Client: My target is a Knr4/Smi1-like domain-containing protein from Bacillota. How does the starting minibinder sit on it?

Target: MRRIKWERTHDPITEQIISEVEEKFNVIFPQDYKNCVMKYNGGHPVPNIFFFEDGEEGVFDCLLSYTNEYISITVTYDIISPYIPKEIIPFATDPFGNKICFDFRNDKHSPAIVFYDSDECDEQAIEYICSTFTNLIDSLHFSENE

Starting design: MEELIKVFDKKANELGVNEQDYLYIGFLFFYLLQRMAEGPEYFGYSFEQKKQATEDFVEKKAEVPKKAQ

Predicted starting complex, target first:
């Protein structure tokens, strides 16, 4: 996994805290993501621009926090799940409230990375990004105008 | 910021947004408020410009297609 500077992190979390969320969502998160979020809970990566598969760019604002009472990963899922397939589980956000998600529909052990567009609903809201969390992180780069 | 929350509430009520959609749009509105407070794209905006942006935001999010009722 590419080295990223993680800023404004919340307190580190344990694997037990992640396991409680996994049980609630009835999923097992990828280990590369879990290793990252345990250290950098709620963190903002630098650089933070990612590529979709087609070469368009998106913004990775921060990982969803397991410990924030107001904008936690569980609160986020509870609010958005009525509008998306249940197997789409958010784990990060852009600055606009769109979500970066695991898509467990095709493989419960190797979920794809997809984007949830808050201006759409259902299948139309879901856009493929890449195959793994590590691939997403390795794609992070600086904006040209930064 | 408290005044922009009132603008949000008034517009959502005018559009007849149901409780579930209100929570969803309010959740997204939090991100807009953060950008208005801290983001460079809103530097120099007057209150009237922020009010218009809030109203436009609510209208746009309320128009997002939903599954059949």
């Amino acid at each position: 996994m590419r080295r990223i500077k993680w800023e404004r992190t919340h307190d580190p979390i344990t694997e037990q805290i992640i396991s409680e969320v996994e049980e609630k969502f009835n999923v097992i998160f990828p280990q590369d993501y879990k290793n990252c979020v345990m250290k950098y809970n709620g963190g903002h990566p630098v650089p933070n621009i990612f590529f979709f598969e087609d070469g368009e760019e998106g913004v990775f604002d921060c990982l969803l926090s397991y410990t924030n009472e107001y904008i936690s990963i569980t609160v986020t899922y509870d609010i958005i799940s009525p509008y998306i397939p249940k197997e789409i589980i958010p784990f990060a956000t852009d600055p606009f409230g769109n979500k970066i998600c695991f898509d467990f529909r095709n493989d419960k052990h190797s979920p794809a990375i997809v984007f949830y567009d808050s201006d759409e609903c259902d299948e139309q809201a879901i856009e493929y990004i890449c195959s793994t969390f590590t691939n997403l992180i390795d794609s992070l780069h600086f904006s040209e105008n930064e | 910021m408290e005044e922009l929350i009132k603008v949000f509430d008034k517009k959502a009520n005018e559009l007849g947004v149901n409780e579930q959609d209100y929570l969803y749009i309010g959740f997204l509105f939090f991100y807009l408020l953060q950008r208005m407070a801290e983001g460079p794209e809103y530097f120099g905006y007057s209150f009237e410009q922020k009010k218009q942006a809030t109203e436009d935001f609510v209208e746009k999010k309320a128009e997002v297609p939903k599954k059949a009722q």

Consultant: Every structure and outcome here is a computed prediction about the interface, not a measurement. The binder's second helix lays Tyr24 and Phe27 against the target's helical patch around Ile79, while Tyr31 and Arg35 meet the target's Pro95–Phe96 loop. Its third helix follows the target's acidic loop around Asp119. As we go, residues numbered up to 69 are the binder's and higher ones the target's. The best design so far is our reference.

Client: What about tyrosine 31 to tryptophan, arginine 35 to methionine and lysine 61 to methionine? Tyr31 and Arg35 rest on the Pro95 loop, and Lys61 forms a salt bridge with Asp119.

Consultant: Predicted affinity falls sharply, with no reliable pose. Added bulk and lost polar bonds are both plausible causes.

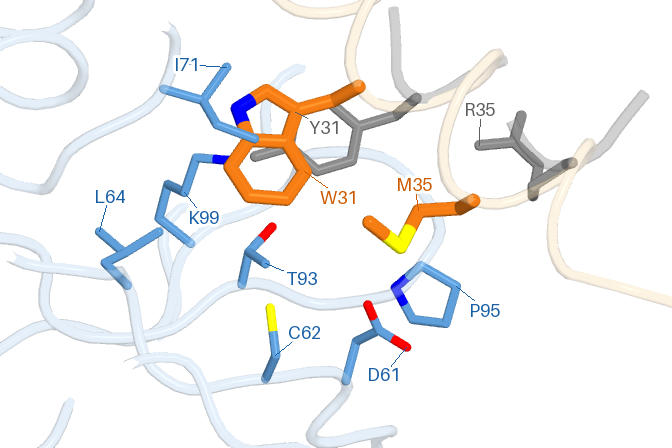
Tyrosine 31 to tryptophan and arginine 35 to methionine near target Thr93, Pro95 and Lys99, with old side chains gray, new ones orange and target residues blue. These views use one predicted model apiece and draw its polar contacts as dashes; the text counts only contacts that most of the models share.

Client: Phenylalanine 30 to glutamate, with tyrosine 31 to phenylalanine? Phe30 touches Ile71, and Tyr31 hydrogen-bonds to Lys99.

Consultant: This scores far below the reference, and its placement is uncertain. A charge may suit greasy Ile71 poorly, though Tyr31's hydroxyl is gone too.

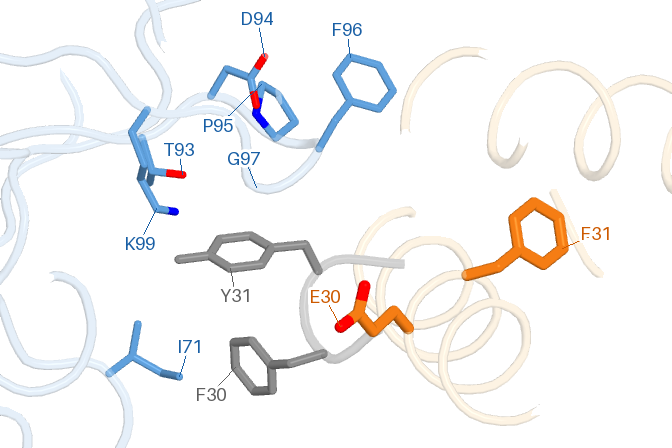
Phenylalanine 30 to glutamate and tyrosine 31 to phenylalanine, overlaid on the earlier pose near target Ile71 and Lys99.

Client: Glutamine 20 to alanine, and arginine 35 to tyrosine? Gln20 leans on Pro82, and Arg35 bonds to Pro95's backbone.

Consultant: The pair is expected to hurt badly. No dependable pose emerges, perhaps because both ends of the helix's contact strip are disturbed.

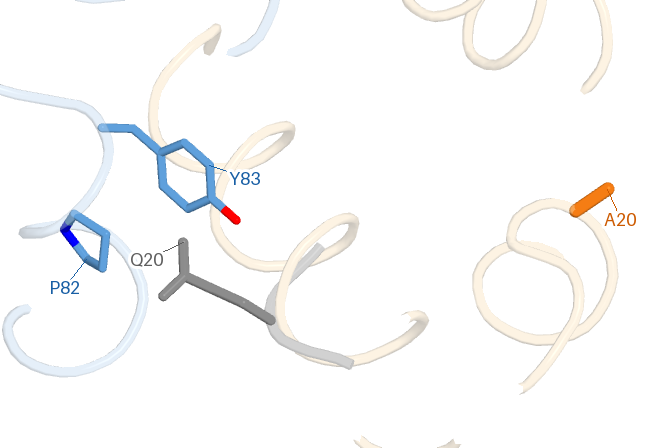
Glutamine 20 to alanine, overlaid on the earlier pose beside target Pro82 and Tyr83.

Client: Tyrosine 24 to phenylalanine, with arginine 35 to glutamate? Tyr24 bonds to Tyr116 and Ser118's backbone, while Arg35 lies on Pro95 and Phe96.

Consultant: It is predicted to bind far more weakly, without a settled position. Neither new side chain can donate the old hydrogen bonds, which may be why.

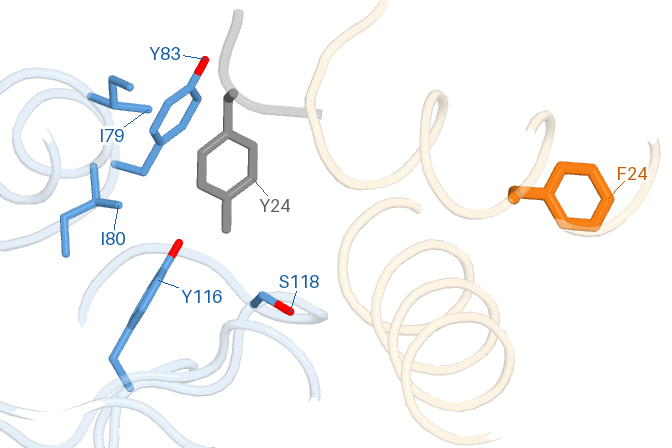
Tyrosine 24 to phenylalanine, overlaid on the earlier pose near target Tyr116 and Ser118.

Client: Tyrosine 24 to leucine, phenylalanine 27 to tryptophan and tyrosine 31 to methionine? These rings cover Ile80, Thr76 and Phe96, respectively, among others.

Consultant: Predicted affinity drops steeply, and the pose is unclear. Reshaping the whole aromatic row probably spoils the fit.

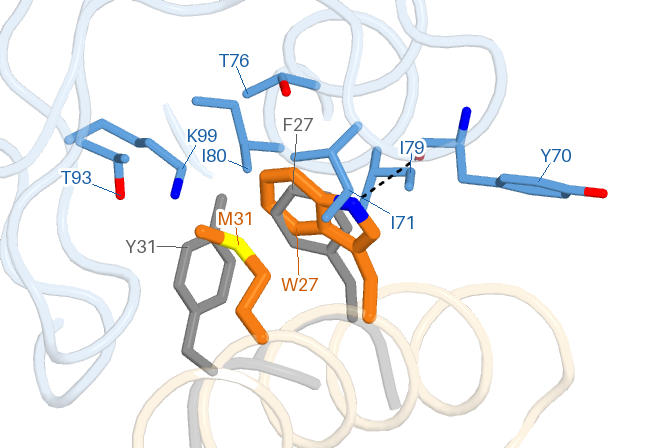
Phenylalanine 27 to tryptophan and tyrosine 31 to methionine near target Ile71, Ile79 and Lys99.

Client: Tyrosine 24 to glutamate, plus lysine 67 to tyrosine? Tyr24 nestles against Ile79 and Ile80; Lys67 touches Asp122.

Consultant: That scores far lower, with no trustworthy pose. Burying a carboxylate against isoleucines is costly, so I suspect Glu24.

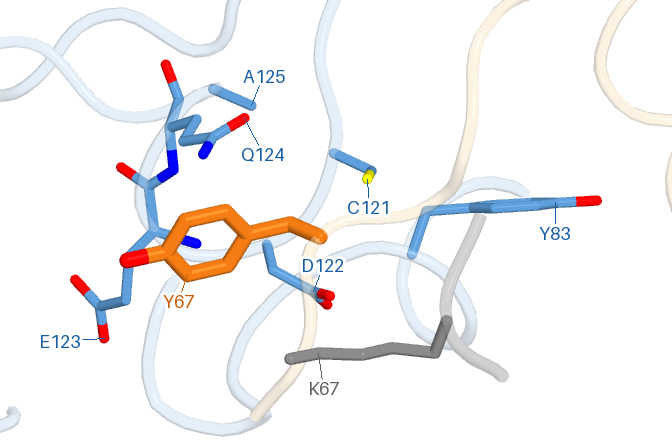
Lysine 67 to tyrosine, overlaid on the earlier pose near target Cys121 and Asp122.

Client: Leucine 23 to isoleucine, and lysine 61 to serine? Leu23 grazes Ile79, and Lys61 engages Ser118 and Asp119.

Consultant: These are expected to hurt greatly, and docking becomes uncertain. Short, neutral serine cannot replace the salt bridge, a likely contributor.

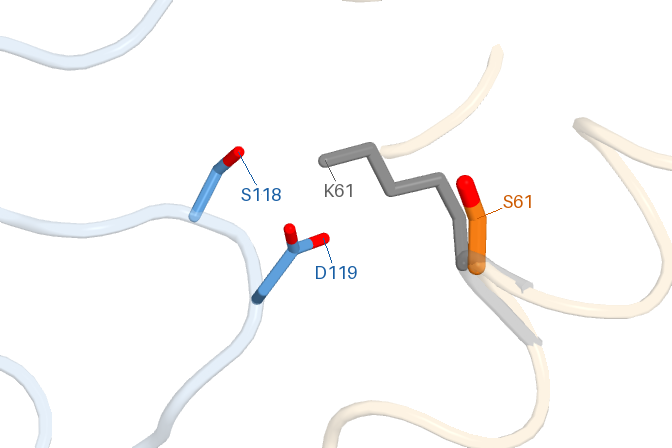
Lysine 61 to serine, overlaid on the earlier pose beside target Ser118 and Asp119.

Client: Tyrosine 24 to tryptophan, and tyrosine 31 to phenylalanine? Tyr24 sits among Ile79, Ile80 and Tyr83; Tyr31 covers the Pro95 loop and bonds to Lys99.

Consultant: This scores far above the reference and replaces it. Trp24 keeps that packing and the Tyr116 hydrogen bond, though Lys61 now bonds to Ser118's backbone in its stead. Phe31 covers the loop without bonding to Lys99. Trp24's broader ring may fill its site better, but the edits share the credit. Phe31's fit here also casts suspicion on Glu30 earlier.

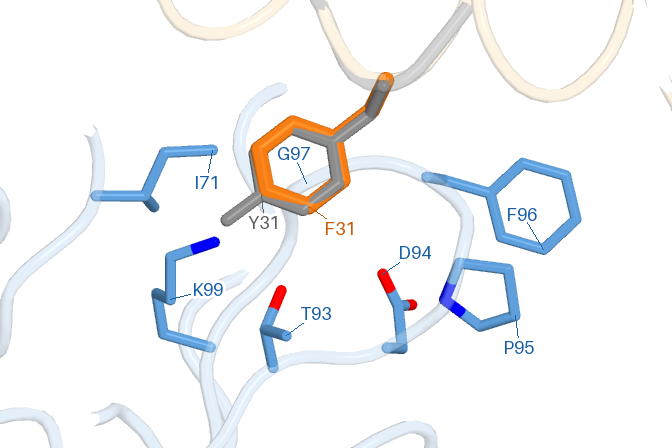
Tyrosine 31 to phenylalanine near target Thr93, Pro95, Phe96 and Gly97.

Client: Phenylalanine 27 to histidine, glutamate 38 to aspartate and glutamate 55 to leucine? Phe27 contacts Ile71, Thr76, Ile79 and Lys99; neither glutamate steadily touches the target.

Consultant: Predicted affinity rises, and all three edits enter the reference. His27 preserves the packing and adds a hydrogen bond to Lys99, so a polar ring seems to suit this partly polar spot. Asp38 and Leu55 make no lasting contact but could act indirectly.

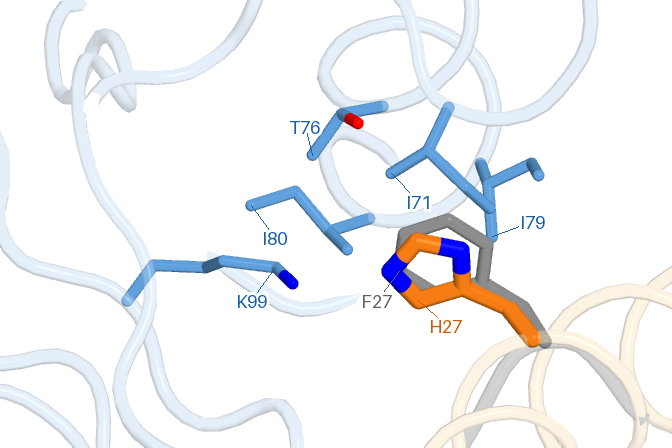
Phenylalanine 27 to histidine among target Ile71, Thr76, Ile79 and Lys99.

Client: Glutamine 20 to valine, phenylalanine 31 to threonine and proline 65 to isoleucine? They meet Pro82 and Tyr83, the Pro95 loop and, faintly, Cys121, respectively.

Consultant: It is predicted to bind much more weakly. Val20 only skims its partners, Thr31 loses Thr93 and Pro95, and Ile65 finds no steady contact. The shorter side chains at 20 and 31 apparently leave gaps.

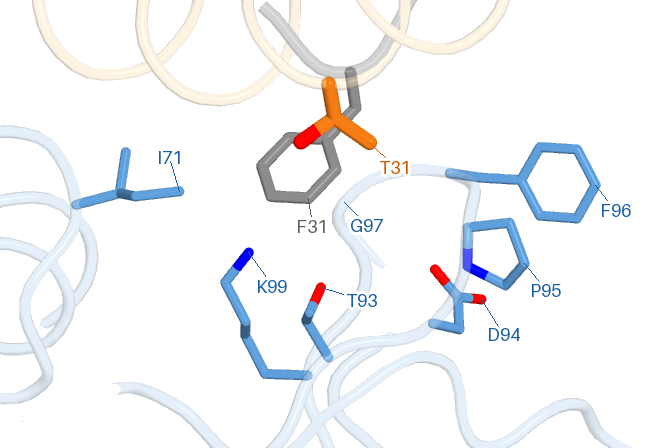
Phenylalanine 31 to threonine near target Thr93, Pro95 and Phe96.

Client: Tryptophan 24 to tyrosine, arginine 35 to valine and lysine 61 to glutamine? The current residues bond to Tyr116, Pro95 and Asp119, respectively.

Consultant: This lands far below the reference, lacking a credible pose. Tyrosine fits the starting design, so losing the two long, positive side chains may matter more.

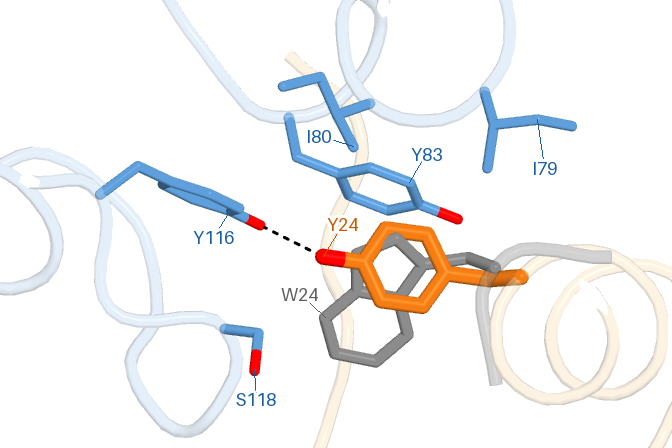
Tryptophan 24 to tyrosine near target Ile79, Tyr83 and Tyr116.

Client: Tryptophan 24 to glutamine, with lysine 61 to histidine? Trp24 presses on Ile79, Ile80 and Tyr83; Lys61 pairs with Asp119.

Consultant: Predicted affinity plunges, and no pose is convincing. Glutamine lacks a ring's surface and histidine is mostly uncharged, so both sites probably suffer.

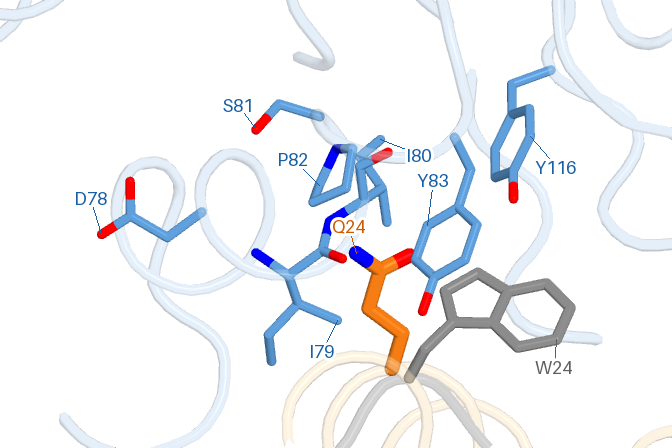
Tryptophan 24 to glutamine, overlaid on the earlier pose near target Ile79, Ile80 and Tyr83.

Client: Glutamate 63 to alanine, and glutamine 69 to asparagine? Neither has a steady target partner.

Consultant: It scores about level with the reference, which stays. The replacements also make no regular contact, presumably explaining the indifference.

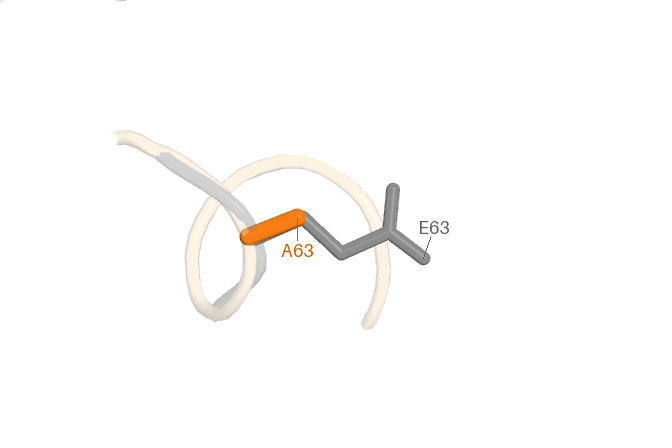
Glutamate 63 to alanine, with no target residue close enough to draw.

Client: Aspartate 21 to tyrosine, and phenylalanine 31 to alanine? Asp21 hydrogen-bonds to Tyr83, and Phe31 spans the Pro95 loop.

Consultant: The edits are expected to hurt severely, leaving the pose in doubt. Alanine would uncover the loop, and tyrosine may crowd Tyr83.

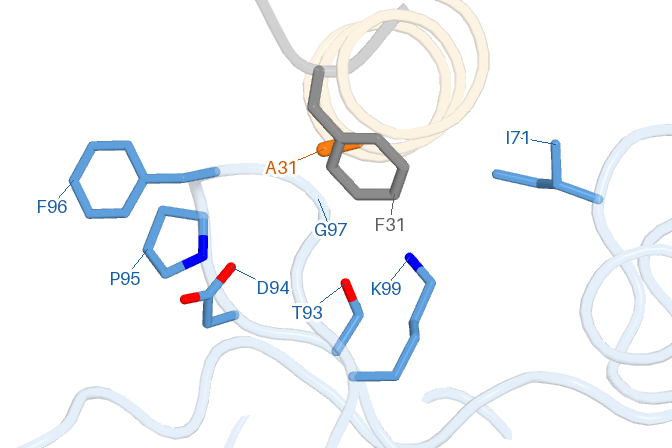
Phenylalanine 31 to alanine near target Pro95, Phe96 and Gly97.

Client: Glutamine 20 to leucine, phenylalanine 31 to isoleucine and lysine 60 to glutamate? Their present partners include Pro82, Phe96 and Asp119, respectively.

Consultant: It scores far lower and has no secure placement. Glu60 could repel Asp119, and branched isoleucine may imitate a flat ring poorly.

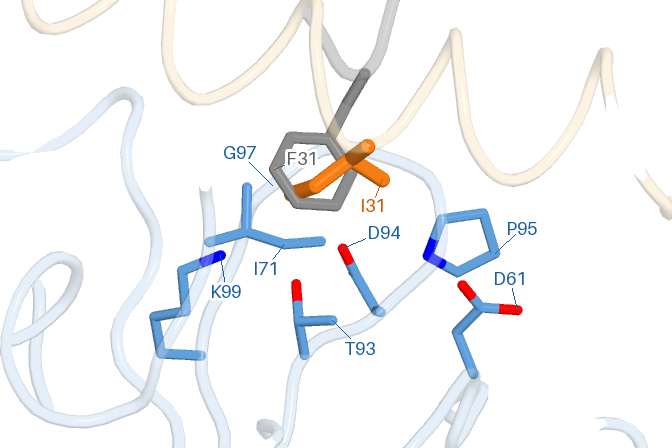
Phenylalanine 31 to isoleucine near target Thr93, Pro95 and Gly97.

Client: Lysine 10 to glutamate, with proline 65 to alanine? Lys10 has no steady partner, and Pro65 just brushes Cys121.

Consultant: This is predicted to bind more tightly and becomes the reference. Glu10 stays off the interface and Ala65 grazes Tyr83. Ala68 now settles on Tyr83 and Cys121, while Lys66 leaves Tyr83 and Trp24 leaves Ser118. Removing proline may let the third helix continue more regularly, though Glu10 could contribute.

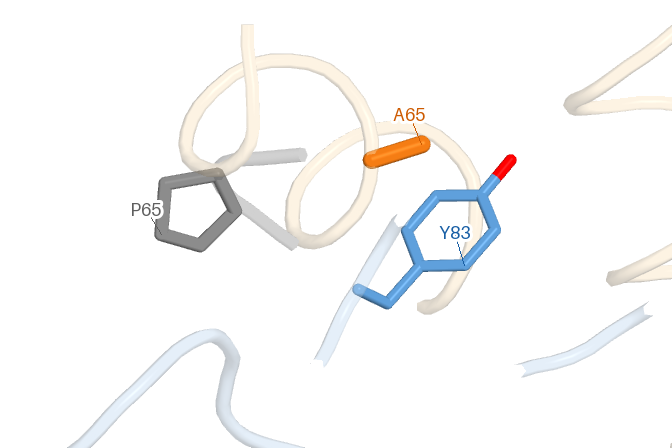
Proline 65 to alanine near target Tyr83, with the old binder overlaid on the new pose.

Client: Tryptophan 24 to tyrosine, and alanine 68 to lysine? Trp24 contacts Ile79, Ile80, Tyr83 and Tyr116; Ala68 touches Tyr83 and Cys121.

Consultant: Predicted affinity falls. Tyr24 keeps the same partners, but Lys68 holds only Tyr83, and His27 picks up Thr76. The smaller ring or the lost Cys121 contact could be responsible.

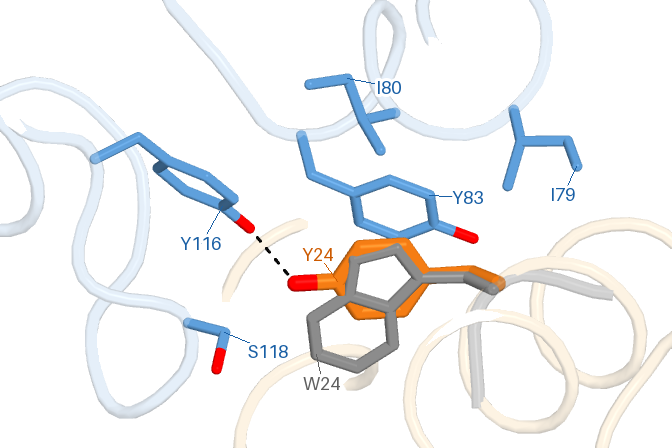
Tryptophan 24 to tyrosine beside target Ile79, Ile80, Tyr83 and Tyr116.

Client: Leucine 23 to lysine, and lysine 61 to glutamate? Leu23 lightly touches Ile79; Lys61 holds Ser118 and Asp119.

Consultant: The pair is expected to hurt heavily, with no clear pose. Glu61 would turn attraction to Asp119 into repulsion, my likeliest explanation.

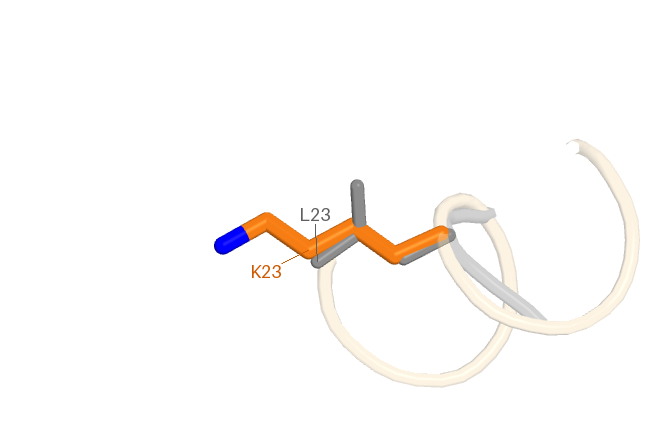
Leucine 23 to lysine, overlaid on the earlier pose, with no target residue close enough to draw.

Client: Which design is best overall?

Consultant: The one carrying Glu10, Trp24, His27, Phe31, Asp38, Leu55 and Ala65. It scores far above the start, and its interface is confidently predicted.

Final design: MEELIKVFDEKANELGVNEQDYLWIGHLFFFLLQRMADGPEYFGYSFEQKKQATLDFVEKKAEVAKKAQ

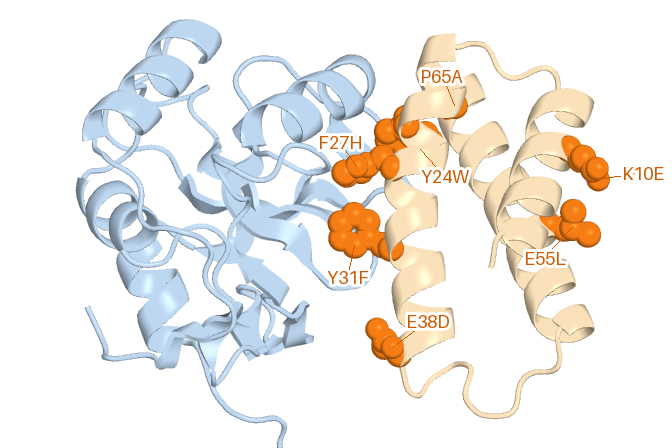
The whole final complex, target pale blue and binder pale orange, with side chains that differ from the start as orange spheres.

Client: So what does this target want?

Consultant: The predictions favor a row of rings on the binder's second helix: a large, hydrogen-bonding aromatic at 24 for the target's Ile79, Ile80, Tyr83 and Tyr116, a polar ring at 27 for Lys99, and phenylalanine at 31 over the Pro95 loop. Leu28 and Phe30 add hydrophobic packing, while Gln20, Asp21 and Arg35 supply hydrogen bonds at the ends. On the third helix, they favor lysine at 61 for Ser118 and Asp119, with alanines at 65 and 68 near Tyr83.

They argue against non-aromatic residues at 24 or 31, acids facing Asp119 or the isoleucines, and replacing Arg35 or Lys61. Because the edits come in groups, each single-position preference remains an inference.